A binder at this site had to solve a mixed chemical problem. The target, a DUF951 domain-containing protein from Clostridium, presented short strands on which hydrophobic side chains lay beside acidic and basic ones. Next to them were loops rich in cysteine and glycine, where much of the available surface was backbone. Covering the hydrophobic parts also meant finding partners for the polar groups around them.

Target sequence: MMKVFNLGDIVEMKKVHPCGSKDWEIIRLGADIKIKCLGCARIVMLPRVKFDSGVKKIIKENALNKEKGIAKE

The starting design was an antibody Fv: VH: EVQLQQSGAELVRPGALVKLSCKASGFTFTRSPMHWVKQRPEQGLELIGWIAVFDGRTIYDPKFQDKASITADTSSNTAYLQLSSLTSEDTAVYYCARLIRGALQYWGQGTTLTVSS VL: DIKMTQSPSSMSASLGESVTITCKASRDVVAVLSWYQQKPWKSPKTLIYYADILADGVPSRFSGSGSGQDYSLTISSLESDDTATYYCLQNYGLDGTFGSGTKLELK

The two are predicted to dock like this:
Amino acid sequence: MMKVFNLGDIVEMKKVHPCGSKDWEIIRLGADIKIKCLGCARIVMLPRVKFDSGVKKIIKENALNKEKGIAKE
Amino acid sequence: EVQLQQSGAELVRPGALVKLSCKASGFTFTRSPMHWVKQRPEQGLELIGWIAVFDGRTIYDPKFQDKASITADTSSNTAYLQLSSLTSEDTAVYYCARLIRGALQYWGQGTTLTVSS
Amino acid sequence: DIKMTQSPSSMSASLGESVTITCKASRDVVAVLSWYQQKPWKSPKTLIYYADILADGVPSRFSGSGSGQDYSLTISSLESDDTATYYCLQNYGLDGTFGSGTKLELK
């Protein structure tokens, strides 16, 4: 089953950020994905393919789901 | 075992400057943002600010912007909180705490600061 | 700059009862909210992180809920050991903010 990502989801990435956190908030969905580190607030933008391959799991799905970004499913 | 060992109690005069320390062990010091928390007697918790140890970036609550200075020394695995222009309002217990998964999950034992004339 | 409004400031309850403590943020904190228990002369202990995820070793009678600006901690089947002060913390903003605390006493 393919993953569905929403704005505001908290995801665990496979790679550890230098600050020690693996947890990120999705702040933009599109061809490029913006994520914000929840350890130190650094923002990174990734091509969608790199984001998809780098996600380990969704830790917290955004309950509001007002603007669902459908991943490739 | 994760440990945050804080420096001992301080008794200082108004207008002075004090530097409190928090020595970390049991984890990679650069890989955990370090927070400082103030608790006045019989009062709640206030977040002072934090340091991203890996690159030295600091963030302060606006209330503490001109009061507090947070630093870290990676050679000694120690974070510091410096408080300036001390007044009786600075009398409190000060905690250091380690952020893990969005929460302050490891806390030092606290340092009591008393500002008395 | 995110304000946290925690209520009530104090409460009394009987053994076995259920109580709920609330925190309201001045803006969306995206479930980056945690709950702490503090007993006299001790450092705070984490109960809940990311709004509703139970910290290791915390009994399941503690539960968190909420999203957006509105969050709650529920303690069911109260035990005498639950006498403490409880705080929420939002750590979504650059400068995180604690709630003002709720002192819980068992009758």

All structures and binding outcomes here were computed predictions, and none was measured in an assay. Numbering runs sequentially along each chain, without an antibody numbering scheme. Binder residues are marked VH or VL, and unmarked residues belong to the target.

In the starting model, VH covered the loops. VH Phe54 lay against His17, Pro18 and Cys19, VH Trp50 rested on Cys40, and VH Ser32 and VH Arg57 hydrogen-bonded to the backbone of Cys19 and Cys40, respectively. VH Arg101 reached across to Glu12 and Asp23, while VL covered the strand surface around Ile10, Glu25 and Lys60. A script chose the edits, and each mutant was compared with its parent, the best design up to that point.

The first mutant changed VH glycine 102 to alanine, in CDR-H3: probably a better binder, by the prediction. The glycine had made no consistent contact, whereas the alanine just grazed Leu38. A methyl group suits a neighbouring leucine, and alanine also restricts a backbone more than glycine does. With so light a contact, a steadier loop may have been part of the explanation. This mutant became the parent.

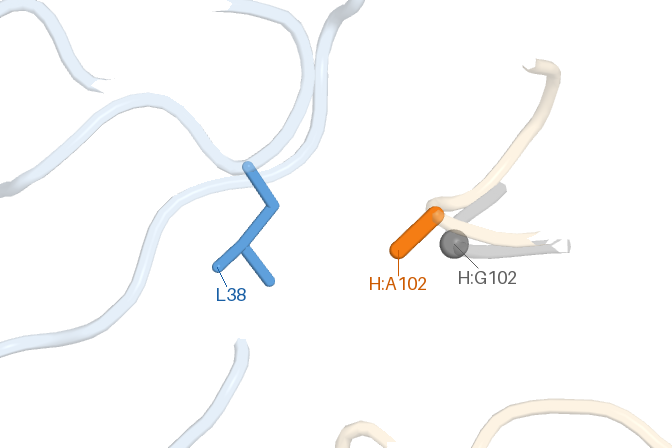
VH glycine 102 to alanine beside Leu38, with the old side chain in gray, the new one in orange and the target in blue. The close-ups each come from a single predicted structure, whose polar contacts are dashed; the discussion ignores those that don't recur across predictions.

The mutant combining VL tyrosine 50 to proline with VL aspartate 52 to arginine, both in CDR-L2, was modelled as a far weaker binder. The tyrosine had lain against Ile10, Asp23, Leu38 and Ile59 and hydrogen-bonded to Asp23, and the aspartate had formed a salt bridge with Lys60. The mutant could not be placed on the target with confidence, so its contacts were unknown. Proline offers neither an aromatic ring nor a hydroxyl, and arginine would bring a positive charge toward a lysine. Either edit could have done the damage, and both were discarded.

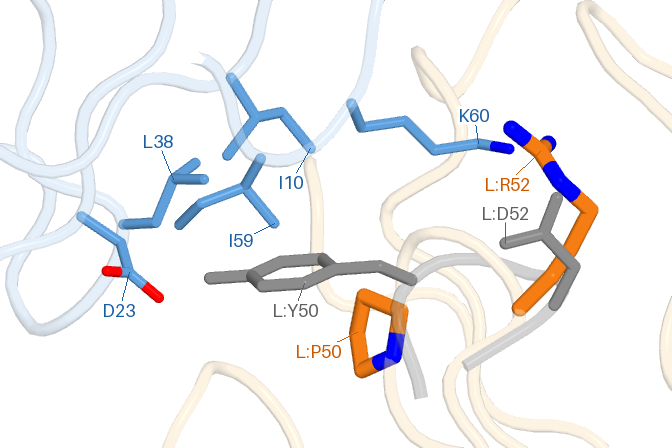
VL tyrosine 50 to proline and VL aspartate 52 to arginine, laid onto the parent's pose beside Ile10, Asp23, Leu38, Ile59 and Lys60.

Next came VL aspartate 28 to methionine, in CDR-L1, which was predicted to bind about as tightly as the parent. The aspartate had only brushed Leu64, and the methionine settled against it. That was a reasonable hydrophobic pairing, but it lay at the edge of the site, where a flexible side chain may gain little by being held still. The edit was not kept.

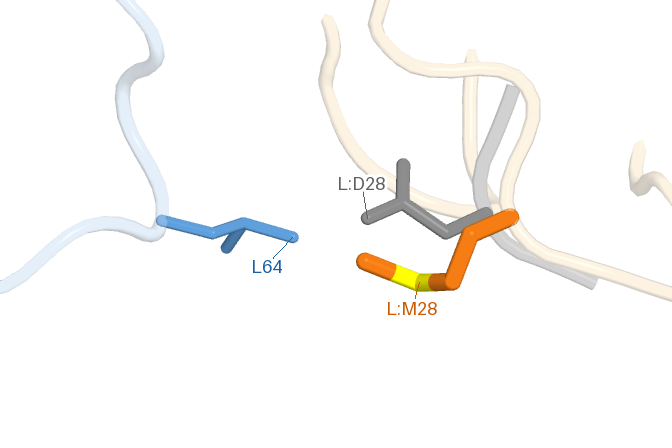
VL aspartate 28 to methionine, shown with Leu64.

For VH arginine 31 to methionine together with VL aspartate 28 to proline, the prediction was no real difference in affinity. In CDR-H1, the methionine retained the arginine's contact with Gly20 and added Val16, while the proline lost the faint touch on Leu64. Lys60 also exchanged its contact with VL Ala31 for one with VL Tyr50. Both edited positions seemed tolerant, although a gain at one could have masked a loss at the other. The parent stood.

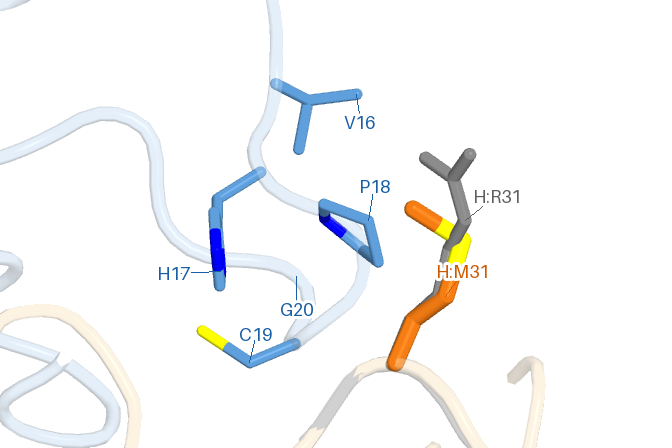
VH arginine 31 to methionine, shown with Val16, His17, Pro18, Cys19 and Gly20.

VL leucine 94 to isoleucine, in CDR-L3, was computed to be a neutral change. Both side chains rested on Ala41. They have the same size and similar hydrophobicity, and this small contact apparently did not depend on where the chain branched. The leucine stayed.

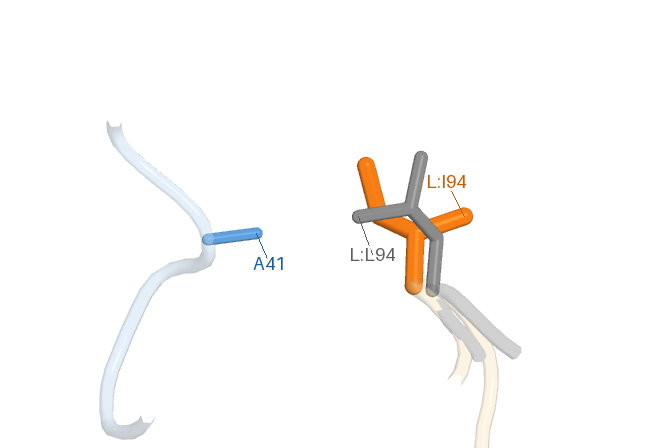
VL leucine 94 to isoleucine, shown with Ala41.

A mutant carrying VL valine 32 to isoleucine and VL tyrosine 92 to arginine appeared in the model to be a stronger binder. In CDR-L1, the isoleucine kept the valine's contact with Leu38 and extended to Ile10. In CDR-L3, the tyrosine had leaned on Glu25 and hydrogen-bonded to it, whereas the arginine formed a salt bridge with Glu25 and a backbone hydrogen bond to Lys36.

Each edit made chemical sense, with one adding carbon beside hydrophobic residues and the other setting a positive charge against an acid. Neither was tried alone, so the credit could not be divided. Both passed into the new parent.

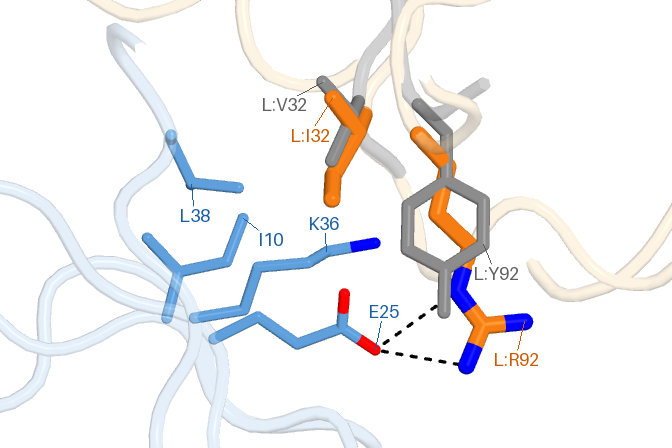
VL valine 32 to isoleucine and VL tyrosine 92 to arginine, shown with Ile10, Glu25, Lys36 and Leu38.

With VH proline 33 to alanine, in CDR-H1, predicted binding was about as tight as the parent's. The proline had sat against Gly39, which the smaller alanine scarcely reached. Elsewhere, VH Trp50 gained contact with Ala41 and VL Leu94 with Leu38 and Gly39, while VL Arg92 lost its hydrogen bond to Lys36. These shifts may have offset one another, and the proline ring itself seemed dispensable. The edit was set aside.

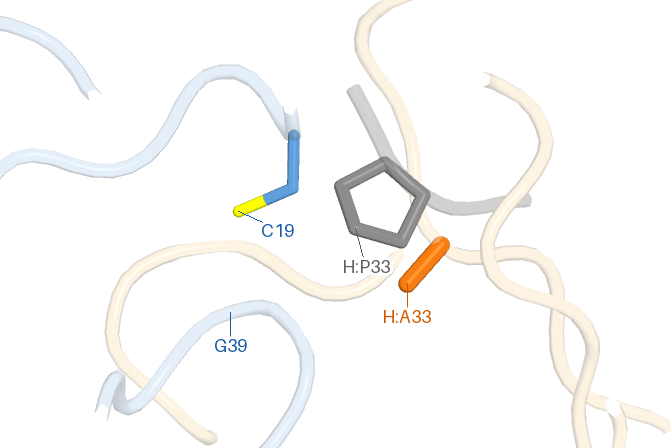
VH proline 33 to alanine, shown with Cys19 and Gly39.

The reading for VL tyrosine 50 to threonine was a large loss of predicted affinity. Threonine touched only Lys60, giving up the tyrosine's contacts with Ile10, Leu38 and Ile59 and its hydrogen bond to Asp23. A closer contact between VH Ala102 and Leu38 did not compensate. Threonine has a hydroxyl too, but evidently on too short a side chain to serve the same purpose. This single edit showed that the tyrosine mattered in its own right, and it was retained.

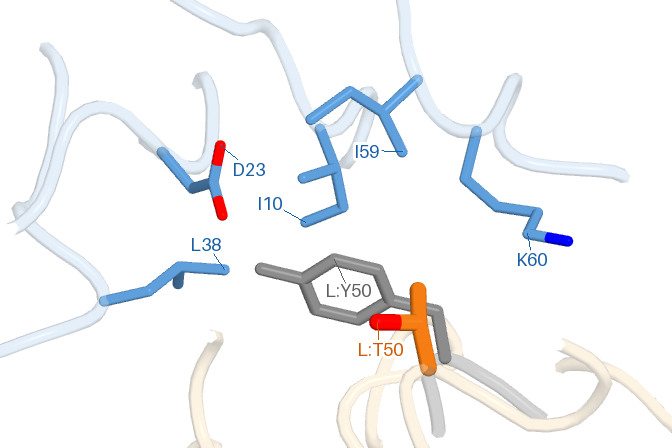
VL tyrosine 50 to threonine, shown with Ile10, Asp23, Leu38, Ile59 and Lys60.

VH threonine 30 to serine, in CDR-H1, was probably neutral for modelled binding. The threonine had skimmed Pro18 and Cys19, and the serine skimmed only Pro18. The deleted methyl group had covered very little of the target, which probably explained the indifference. The parent was unchanged.

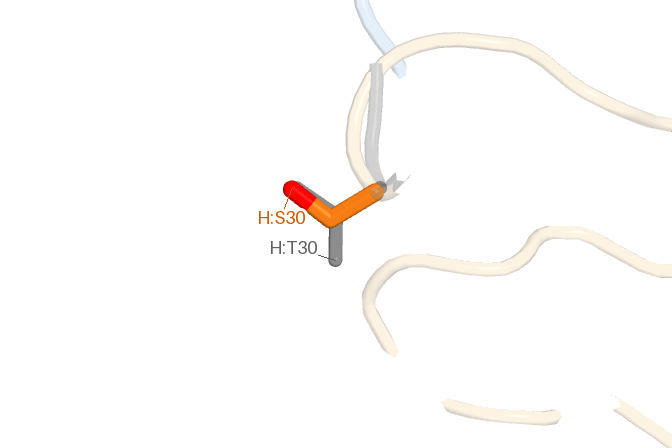
VH threonine 30 to serine, with no target residue close enough to be drawn.

The mutant with VH proline 33 to valine was modelled as a stronger binder. Valine preserved the contact with Gly39 and added Cys19, although VH Arg31 came away from Gly20. Since alanine here had made no real difference, removing the proline was unlikely to be the whole reason. More plausibly, the branched side chain filled space between the two cysteine-bearing loops that neither proline nor alanine filled as well. This mutant became the parent.

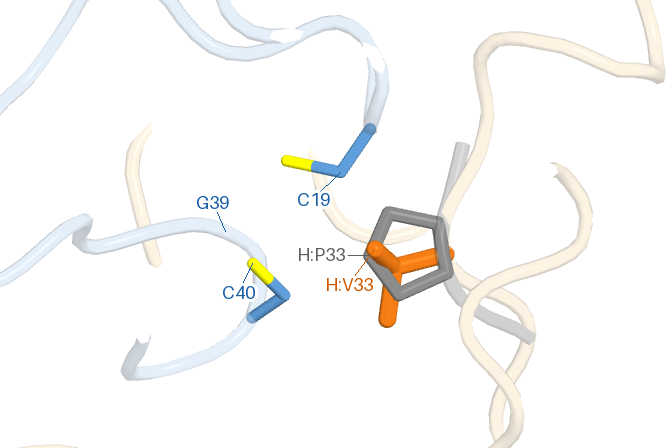
VH proline 33 to valine, shown with Cys19, Gly39 and Cys40.

When the edit was VL tyrosine 50 to arginine, the mutant was predicted to bind far more loosely than the parent. Of the tyrosine's partners, arginine kept only Ile59, and VL Leu94 picked up Ala41. An arginine might have been expected to pair with Asp23, but no salt bridge appeared. Its flexible, charged side chain was probably a poor cover for Ile10 and Leu38, and nearby Lys60 carried the same charge. The edit was dropped.

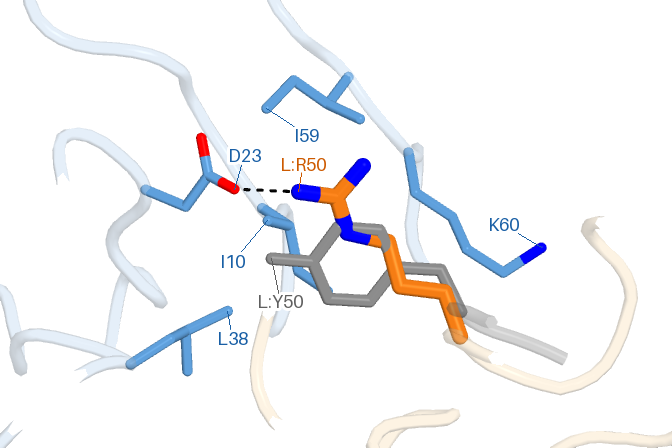
VL tyrosine 50 to arginine, shown with Ile10, Asp23, Leu38, Ile59 and Lys60.

Pairing VH leucine 99 to threonine with VL tyrosine 50 to leucine gave a predicted loss in affinity. In CDR-H3, the threonine no longer reached Gly39. The new VL leucine made a backbone hydrogen bond to Lys60 but reproduced none of the tyrosine's contacts. VH Val33 also left Cys19 and Gly39, VL Ile32 moved from Leu38 to Ile10, and VL Leu94 met Cys40. The binder seemed to have shifted across the site, though the cost could not be assigned to either edit. Neither was kept.

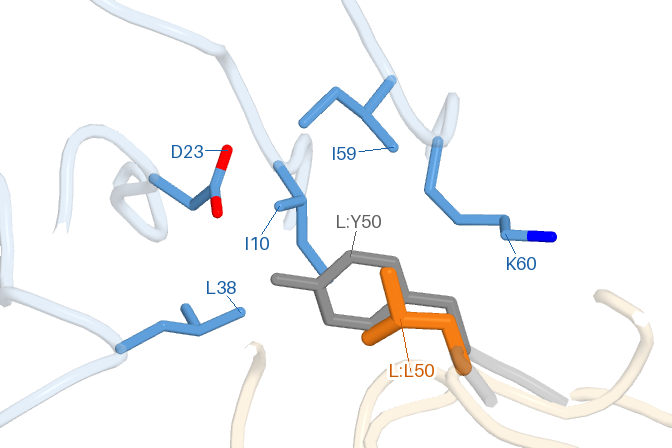
VL tyrosine 50 to leucine, shown with Ile10, Asp23, Leu38, Ile59 and Lys60.

VL isoleucine 32 to tyrosine was computed to make a far worse binder. The isoleucine had rested on Leu38 in this parent, while the tyrosine contacted Ile10, Glu25 and Leu38 and hydrogen-bonded to Glu25. Its neighbours, however, lost ground: VL Val30 came off Glu25, and VL Tyr50 no longer pressed against Asp23. The bulky ring probably crowded an arrangement that already fitted, a reminder that one residue can gain contacts at the expense of the whole interface. The isoleucine stayed.

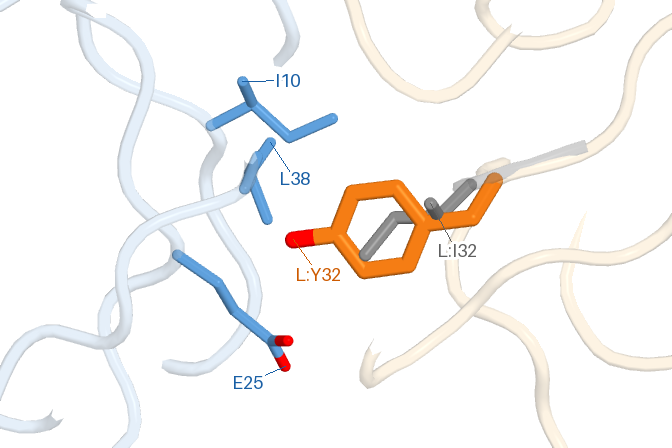
VL isoleucine 32 to tyrosine, shown with Ile10, Glu25 and Leu38.

The mutant with VH alanine 52 to isoleucine, in CDR-H2, looked in the model like a weaker binder. The alanine had only just met Cys40, and the isoleucine lay firmly against it. Meanwhile VH Val33 lost Cys19 and Gly39, and VH Phe54 lost His17, though VL Leu94 gained Ala41. The larger side chain may have acted as a wedge, holding its neighbours away from the target's loops. It was not carried forward.

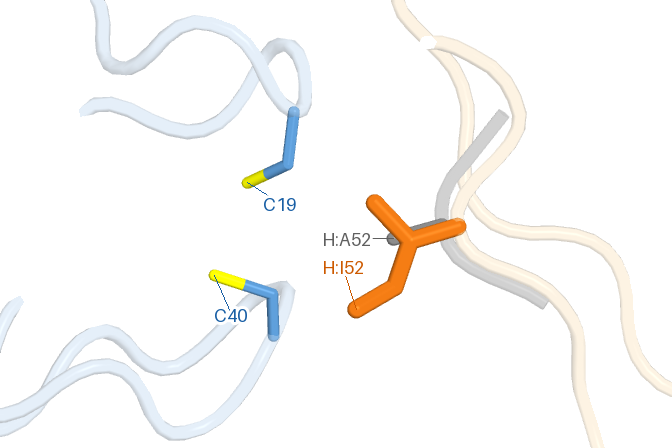
VH alanine 52 to isoleucine, shown with Cys19 and Cys40.

The edit of VH leucine 99 to phenylalanine left predicted binding about as tight as before. Both residues lay on Gly39. Glycine exposes a flat stretch of backbone that either hydrophobic side chain could presumably cover, and the ring found no further partner. The parent kept its leucine.

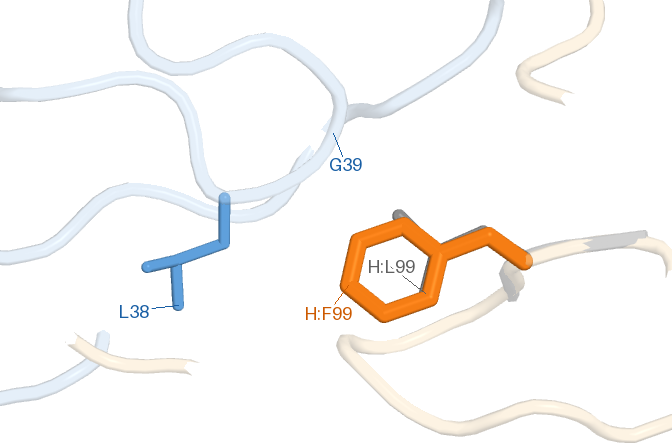
VH leucine 99 to phenylalanine, shown with Leu38 and Gly39.

For VL valine 30 to alanine with VL tyrosine 50 to isoleucine, the model pointed to a loss in affinity. The valine, in CDR-L1, had sat against Gly8 and Glu25, whereas alanine made only glancing contact with these and Ile10. The isoleucine touched Ile10 and Lys60 but gave up Asp23, Leu38 and Ile59, while VH Ala102 drew closer to Leu38. Losing the ring and its hydrogen bond was a likely cause, though the smaller alanine may have contributed. Both edits were discarded.

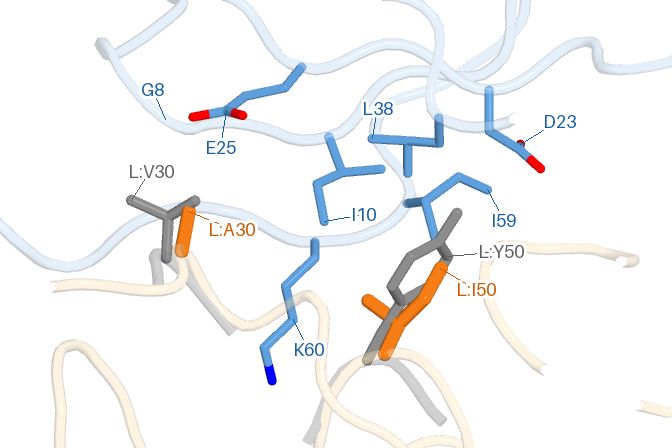
VL valine 30 to alanine and VL tyrosine 50 to isoleucine, shown with Gly8, Ile10, Asp23, Glu25, Leu38, Ile59 and Lys60.

The best design overall carried VH glycine 102 to alanine, VH proline 33 to valine, VL valine 32 to isoleucine and VL tyrosine 92 to arginine. It was predicted to bind far better than the starting design, and its interface was modelled with confidence.

Final sequence: VH: EVQLQQSGAELVRPGALVKLSCKASGFTFTRSVMHWVKQRPEQGLELIGWIAVFDGRTIYDPKFQDKASITADTSSNTAYLQLSSLTSEDTAVYYCARLIRAALQYWGQGTTLTVSS VL: DIKMTQSPSSMSASLGESVTITCKASRDVVAILSWYQQKPWKSPKTLIYYADILADGVPSRFSGSGSGQDYSLTISSLESDDTATYYCLQNRGLDGTFGSGTKLELK

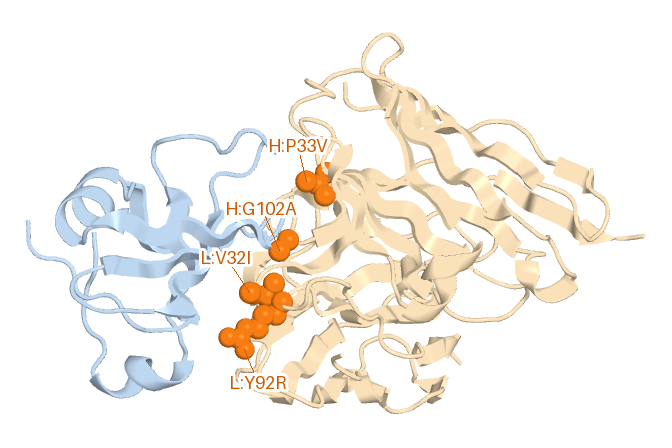
The whole final complex, with the target in pale blue, the binder in pale orange and the side chains that differ from the start as orange spheres.

Above all, the predictions favored tyrosine at VL 50, with its ring over Ile10, Leu38 and Ile59 and a hydrogen bond to Asp23. Every mutant that replaced it fared worse. Around it they favored positive charges facing the acids, with VH Arg101 on Asp23 and VL Arg92 on Glu25, and a negative charge, VL Asp52, facing Lys60, although none of these was tested alone. Near Leu38, the preferred design had a medium aliphatic side chain at VL 32 and alanine at VH 102.

Over the loops, the predictions favored valine at VH 33, a small residue at VH 52, and either leucine or phenylalanine at VH 99. The aromatic contacts of VH Trp50 and VH Phe54 and the backbone hydrogen bonds to Cys19 and Cys40 persisted in the final model but were never tested by an edit. Changes at VH 30, VH 31, VL 28 and VL 94 offered little. The edits to avoid were those that removed VL Tyr50 or added enough bulk at VL 32 or VH 52 to displace neighbouring contacts.